Minibinder variants against a Chloroflexota glutaredoxin family protein

A surface that mixes aromatic rings with positive charges poses an awkward problem, because a binder has to cover the rings without leaving the charges stranded away from water. Such was the site on this target, a glutaredoxin family protein from Chloroflexota, and the binder set against it was a helical minibinder of 89 residues.

Target sequence: MNDLYTTAPTQIVMYTTKYCPDCTRAKKFFEANNIPHLQVGLEGNAEATEFVMKVNHGYRSVPTIVFPDGSVLVEPNWEELKAKFAYA

Starting binder sequence: SHNYSPKQREAIRIAENYIVGLTKDAYEVRESPALFESFRQDLIEKFGDVVGVTGTKEDAMEVYLRARKRLSKEEQKVLDEIIKEILAQ

Structure prediction before any mutation:
Amino acid sequence: MNDLYTTAPTQIVMYTTKYCPDCTRAKKFFEANNIPHLQVGLEGNAEATEFVMKVNHGYRSVPTIVFPDGSVLVEPNWEELKAKFAYA
Amino acid sequence: SHNYSPKQREAIRIAENYIVGLTKDAYEVRESPALFESFRQDLIEKFGDVVGVTGTKEDAMEVYLRARKRLSKEEQKVLDEIIKEILAQ
Repeated sequence: MNDLYTTAPTQIVMYTTKYCPDCTRAKKFFEANNIPHLQVGLEGNAEATEFVMKVNHGYRSVPTIVFPDGSVLVEPNWEELKAKFAYA
Repeated sequence: SHNYSPKQREAIRIAENYIVGLTKDAYEVRESPALFESFRQDLIEKFGDVVGVTGTKEDAMEVYLRARKRLSKEEQKVLDEIIKEILAQ
């Protein structure tokens, strides 16, 4: 599967770290709504870290969620997550 | 405590922030039982990690109590139930 470290994945890819409240929020939202996706941890993963920094203009902002339509969500709150999936 | 290494202090700071963040989200999703329970379980389970960082249950509870001070009254009610569950263990 070649969906990692690209801005053009065929499925949703979520880049995260442990003990990140925003990451936990996004993970629980996706799981509760049965949204298929891949999760990639940055810990011990230089390639994932470099990709996230490239997408975020030098910052290691997590979660960074890359969508097949070319859009990216960075550190979304509940309203931004709901809006992305038209969840009202 | 005043005897923590720099790495322990950083880990404690991260843990305290995590407890605050998860509690705020648990409160926000309180009307979704599945989501609320998932956050609640994460907060209960996190206590073991914090004991590993601080070295004692007493010091780990201080991290939760400091997090509590950073929450609104309604958010504190959520964390208080979690603290009660931890203490019942």

All structures and binding outcomes here were estimated by computation, and none was measured.

The starting binder met the target with its first two helices. The target offered Y19 and C20 from a loop, and P21, T24, R25, K28, A32 and W78 from helices. Every mutation was in the binder, and each step was made on the running best and compared with it.

Step 1 was I14→P/E85→D. In helix 1, I14 only grazed target Y19, while E85 in helix 4 had no stable contact with the target. The model rated the variant more likely to bind, and it became the running best. Neither new residue held a contact with the target, so the contacts do not explain the gain, and neither mutation can be credited alone.

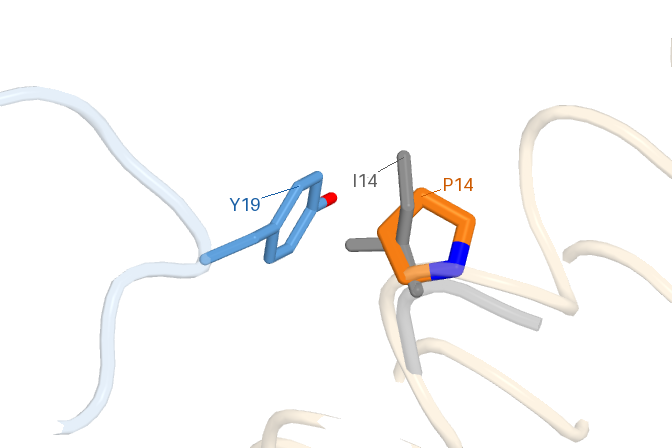
I14→P beside target Y19, with the old side chain in gray, the new one in orange and the target in blue. In every panel, a dashed line is a polar contact in that particular model; the text goes by what most predictions agree on, which may be fewer bonds.

Step 2, D25→Y, replaced a helix 1 aspartate that lay against target R25 and W78, forming a salt bridge with the first and a hydrogen bond with the second. Predicted binding became far less likely. The tyrosine rested on target P21 and R25 and hydrogen-bonded to target D22. Binder E28 picked up a salt bridge to target R25, and binder F39 gained contact with that arginine while losing target W78. The new contacts apparently could not replace a small carboxylate that engaged both the arginine and the indole.

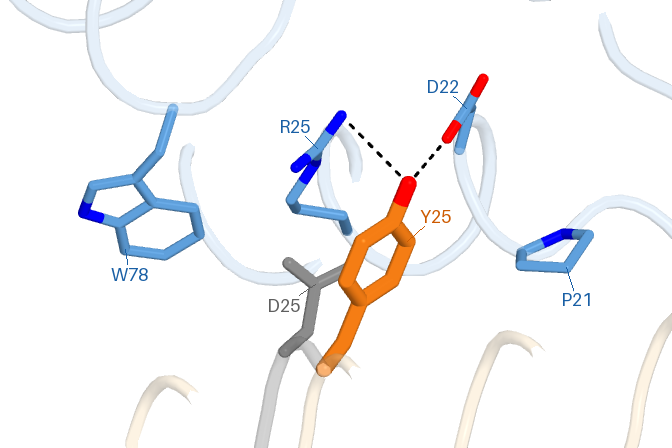
D25→Y with target P21, D22, R25 and W78.

Step 3 combined Y18→F/L22→P/V29→A/K46→H. On helix 1, Y18 covered target Y19, C20 and P21 and hydrogen-bonded to target T24, L22 touched that same threonine, and V29 met target W78. From helix 2, K46 leaned on target Y19. This variant was far less likely to bind, by the model, and could not be placed reliably on the target. A proline within the helix and the loss of the tyrosine hydroxyl are both plausible causes, though neither was tested separately.

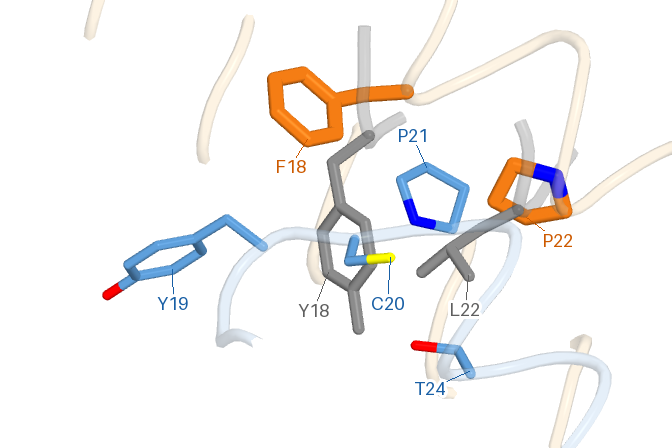
Y18→F and L22→P with target Y19, C20, P21 and T24.

In step 4, Y18→I/D25→I changed both the tyrosine over the target loop and the aspartate that engaged target R25 and W78. The computed likelihood of binding fell steeply, and no dependable complex emerged. Isoleucine has no ring, charge or hydrogen-bonding group on its side chain, so the pair probably weakened both ends of the interface at once.

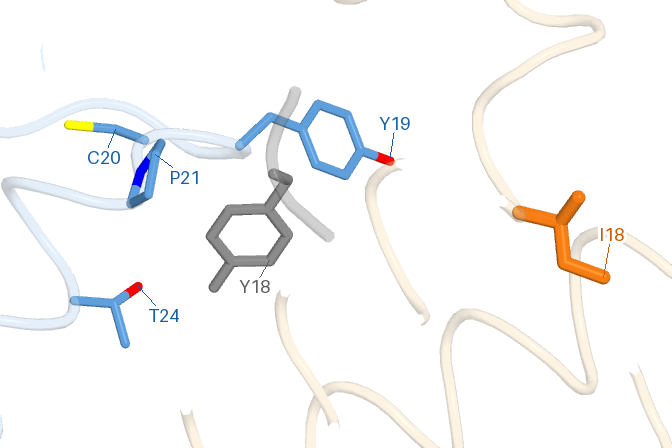
Y18→I, overlaid on the earlier design's pose, with target Y19, C20, P21 and T24.

Step 5 was the single mutation L22→F, at a leucine that rested against target T24. The model judged binding far less likely and gave no clear docking arrangement. Both residues are hydrophobic, so shape is the likelier explanation: a larger, rigid ring may not fit where helix 1 approaches the target.

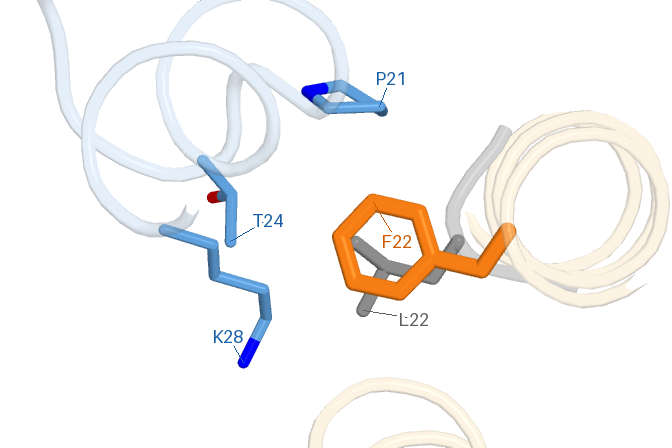
L22→F with target P21, T24 and K28.

Step 6 made N17→D, at a helix 1 residue that only brushed target P21. Binding was about as likely as before in the model, and the mutation was not kept. The aspartate stayed just as marginal to the interface, which suggests that its charge faced mostly solvent.

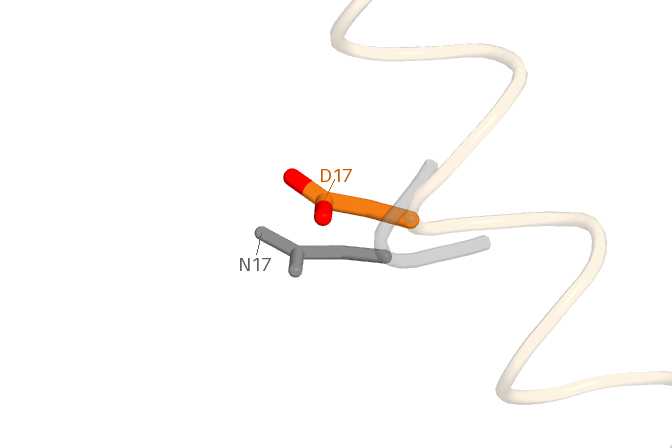
N17→D, with no target residue near enough to be drawn.

Step 7, S38→A, removed the hydroxyl from a helix 2 serine that touched target K28 and hydrogen-bonded to it. The resulting design was predicted to be far less likely to bind, and its position on the target was uncertain. Alanine generally suits a helix, so the lost hydrogen bond to the lysine is the most natural explanation.

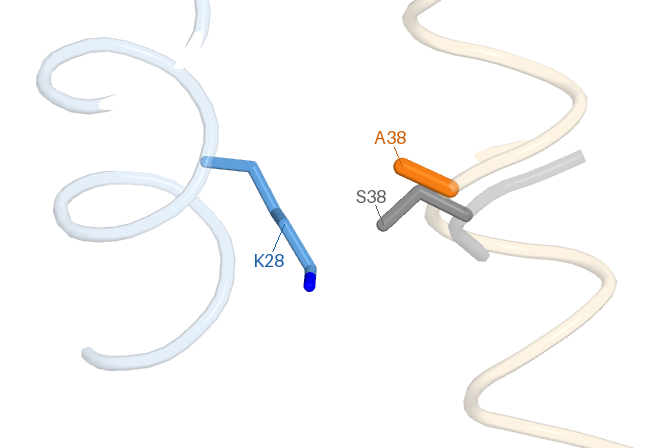
S38→A beside target K28.

Step 8 brought together L22→F/E28→Y/F39→H/K46→W. Binder L22 had contacted target T24, E28 on helix 1 had lain against target W78, F39 on helix 2 had touched target K28 and W78, and K46 had met target Y19. By the model, the chance of binding dropped sharply, with no trustworthy structure to inspect. L22→F had been enough for a large loss by itself, so this result says little about the other three mutations.

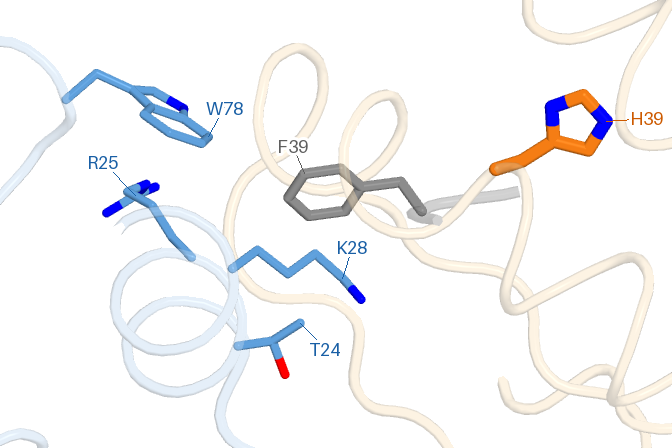
F39→H, superposed on the earlier design's pose, with target T24, R25, K28 and W78.

Step 9 was G21→S/K46→I, changing a helix 1 glycine that scarcely reached target P21 and the lysine beside target Y19. The pair came out far less likely to bind in the prediction. The serine now pressed against target P21, while the isoleucine made no lasting contact with the target. Crowding at the proline or lost cover for the tyrosine could each have contributed.

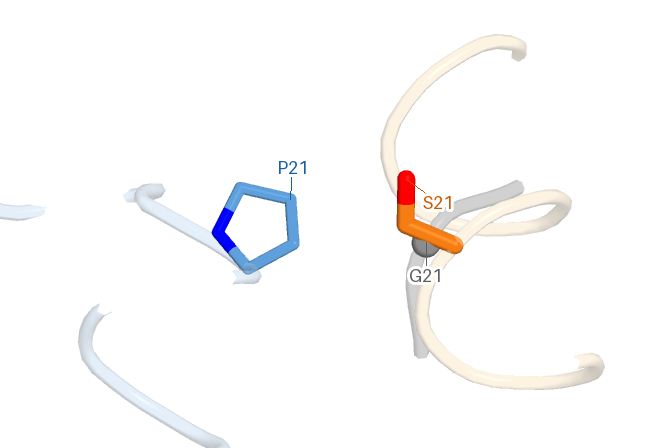
G21→S beside target P21.

In step 10, E28→G/V29→L altered two helix 1 neighbours that both touched target W78. The model put this variant far below the running best in likelihood of binding. The leucine still reached the tryptophan, but the glycine did not. Binder D25 also lost its packing against target R25 and W78 and its hydrogen bond to the indole, while binder A15 gained contact with target Y19. The helix may have shifted, whether through a more flexible backbone or a bulkier side chain.

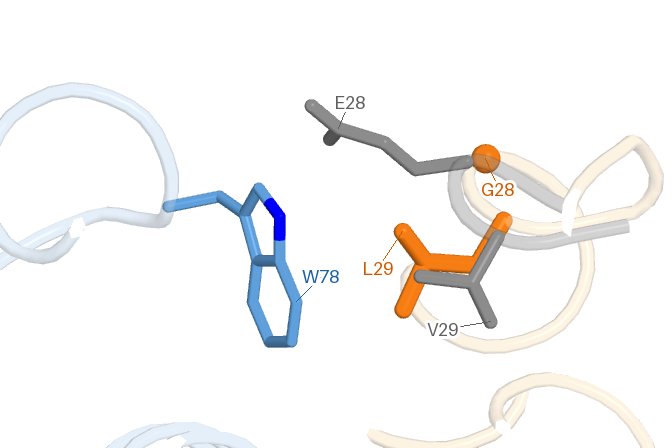
E28→G and V29→L beside target W78.

Step 11 applied K46→H alone, at the lysine lying against target Y19. This design was more likely to bind, by the model, and became the running best, now carrying I14→P/K46→H/E85→D. The histidine kept the contact with the tyrosine, and its compact ring may settle there more readily than a long, flexible lysine. The same mutation had been part of step 3, where its companions evidently outweighed any benefit.

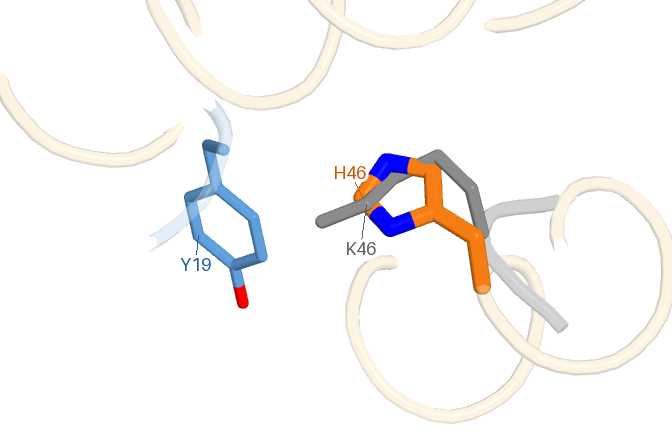
K46→H beside target Y19.

Step 12 introduced A15→V/N17→L/E28→Y/H46→I. On helix 1, A15 and N17 had only glancing contact with target Y19 and P21, respectively, whereas binder E28 sat against target W78 and binder H46 against target Y19. Binding was computed to be far less likely, and the model settled on no convincing complex. Both E28→Y and isoleucine at position 46 had appeared in earlier unfavorable combinations, but neither was tried alone, so the cause remains open.

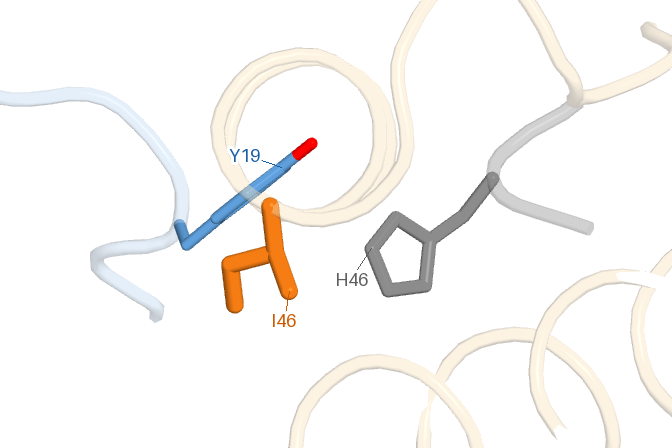
H46→I, overlaid on the earlier design's pose, beside target Y19.

Step 13 was Y18→R/E28→I/D42→T/D49→L. Besides the tyrosine over the target loop and the glutamate at target W78, it changed two helix 2 aspartates: D42, salt-bridged to target K28, and D49, which by now touched target Y19. The model found binding far less likely and left the binder's placement unresolved. Removing three carboxylates and adding an arginine probably suited this positively charged site poorly, quite apart from any lost packing.

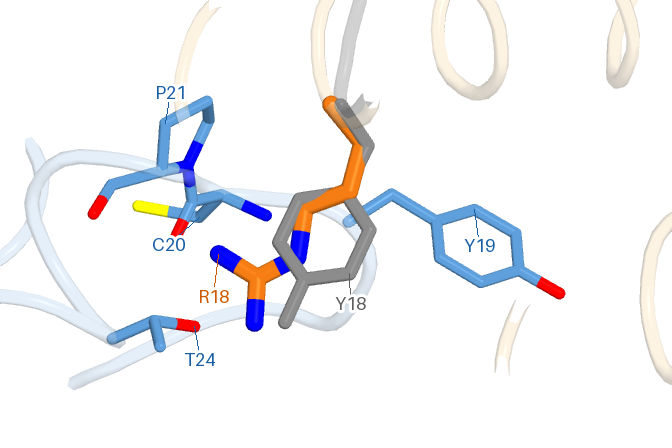
Y18→R, superposed on the earlier design's pose, with target Y19, C20, P21 and T24.

Step 14, Y18→R/D49→Y, replaced two residues that both contacted target Y19, the first also reaching target C20, P21 and T24. A large fall in the predicted likelihood of binding followed, again without a reliable structure. Arginine is probably a poor substitute for a ring spread across this uncharged patch. Every variant lacking binder Y18 fared badly, although each carried other mutations too.

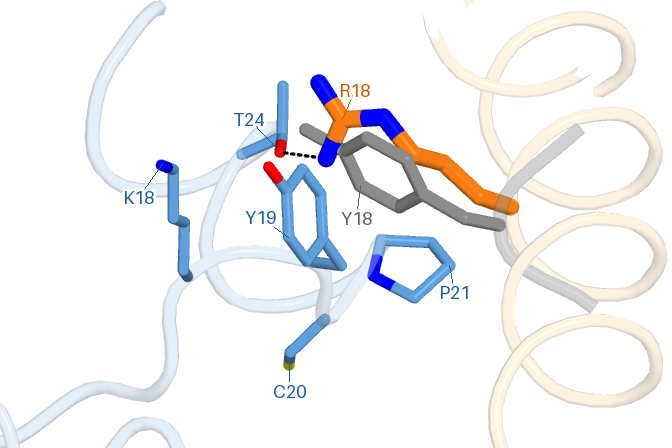
Y18→R with target K18, Y19, C20, P21 and T24.

Step 15 combined P14→I/T23→V/K73→P/K84→A. In the running best, P14 had come to rest against target Y19, while T23 in helix 1 and K73 and K84 in helix 4 had no persistent target contact. The model ranked the variant more likely to bind, and all four mutations were carried forward. The restored isoleucine lay against target Y19, and binder D49 gained a hydrogen bond to that tyrosine. Removing a proline may have steadied helix 1 and improved the fit around the ring, but the three mutations away from the interface could also have mattered.

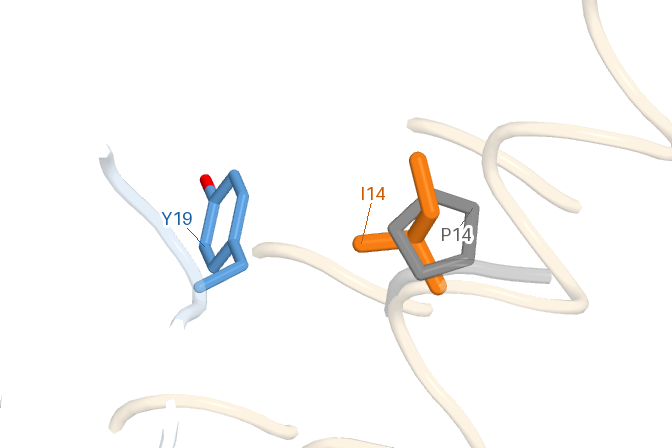
P14→I beside target Y19.

Step 16 made D42→Y, at the aspartate that formed a salt bridge with target K28. This left the design far less likely to bind, by the model, with no well-defined bound arrangement. The lysine presumably lost its charge partner, and the much larger ring may also have crowded the interface.

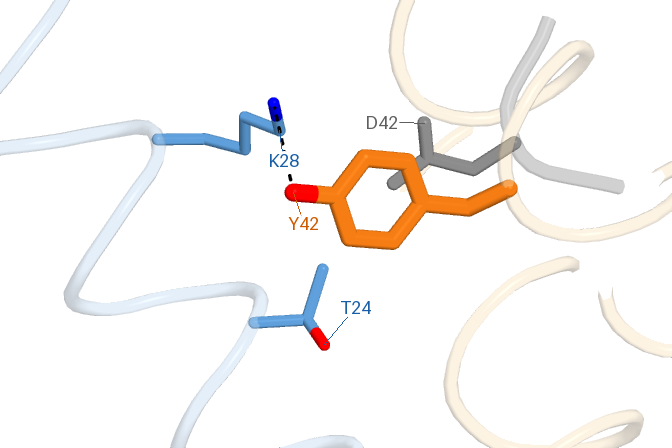
D42→Y with target T24 and K28.

The best design overall was the one from step 15, which differed from the start by T23→V/K46→H/K73→P/K84→A/E85→D. The model rated it far more likely to bind than the starting binder and predicted its interface with confidence.

Final binder sequence: SHNYSPKQREAIRIAENYIVGLVKDAYEVRESPALFESFRQDLIEHFGDVVGVTGTKEDAMEVYLRARKRLSPEEQKVLDEIIADILAQ

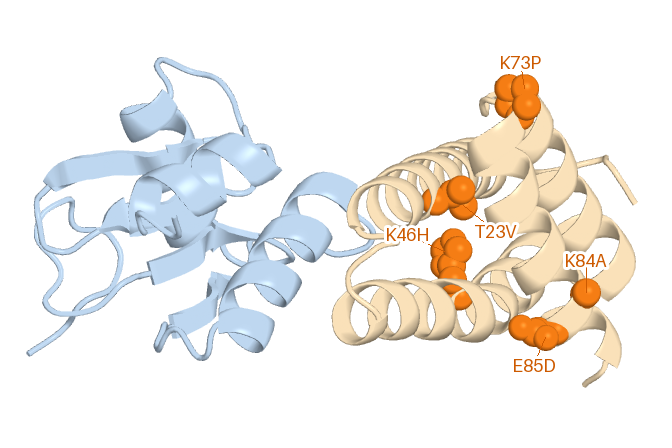
The whole final complex, with the target in pale blue, the binder in pale orange and the side chains that differ from the start as orange spheres.

Taken together, the predictions favor a binder that meets the target's positive charges with short polar side chains. Binder D25 paired with target R25 and hydrogen-bonded to target W78, while binder S38 and D42 held target K28 through a hydroxyl and a carboxylate. Single mutations support all three positions, and also support leucine over phenylalanine at binder position 22, against target T24.

Around the target's rings, the predictions favor close packing. Binder Y18 spanned target Y19, C20 and P21 and hydrogen-bonded to target T24. Binder I14, H46 and D49 completed the surroundings of target Y19, with histidine preferred to lysine at position 46. At the other end, binder E28 and the hydrophobic V29, L35 and F39 gathered around target W78. Apart from H46, the case for these residues rests on modelled contacts and, where they were changed, on combined mutations.

The predictions argue against bulky aromatics at binder positions 22, 25 and 42, and against removing the hydroxyl at 38. More tentatively, they disfavor replacing binder Y18, making the binding face more positive, or putting proline or glycine at positions 22 and 28, respectively, where helix 1 lies against the target.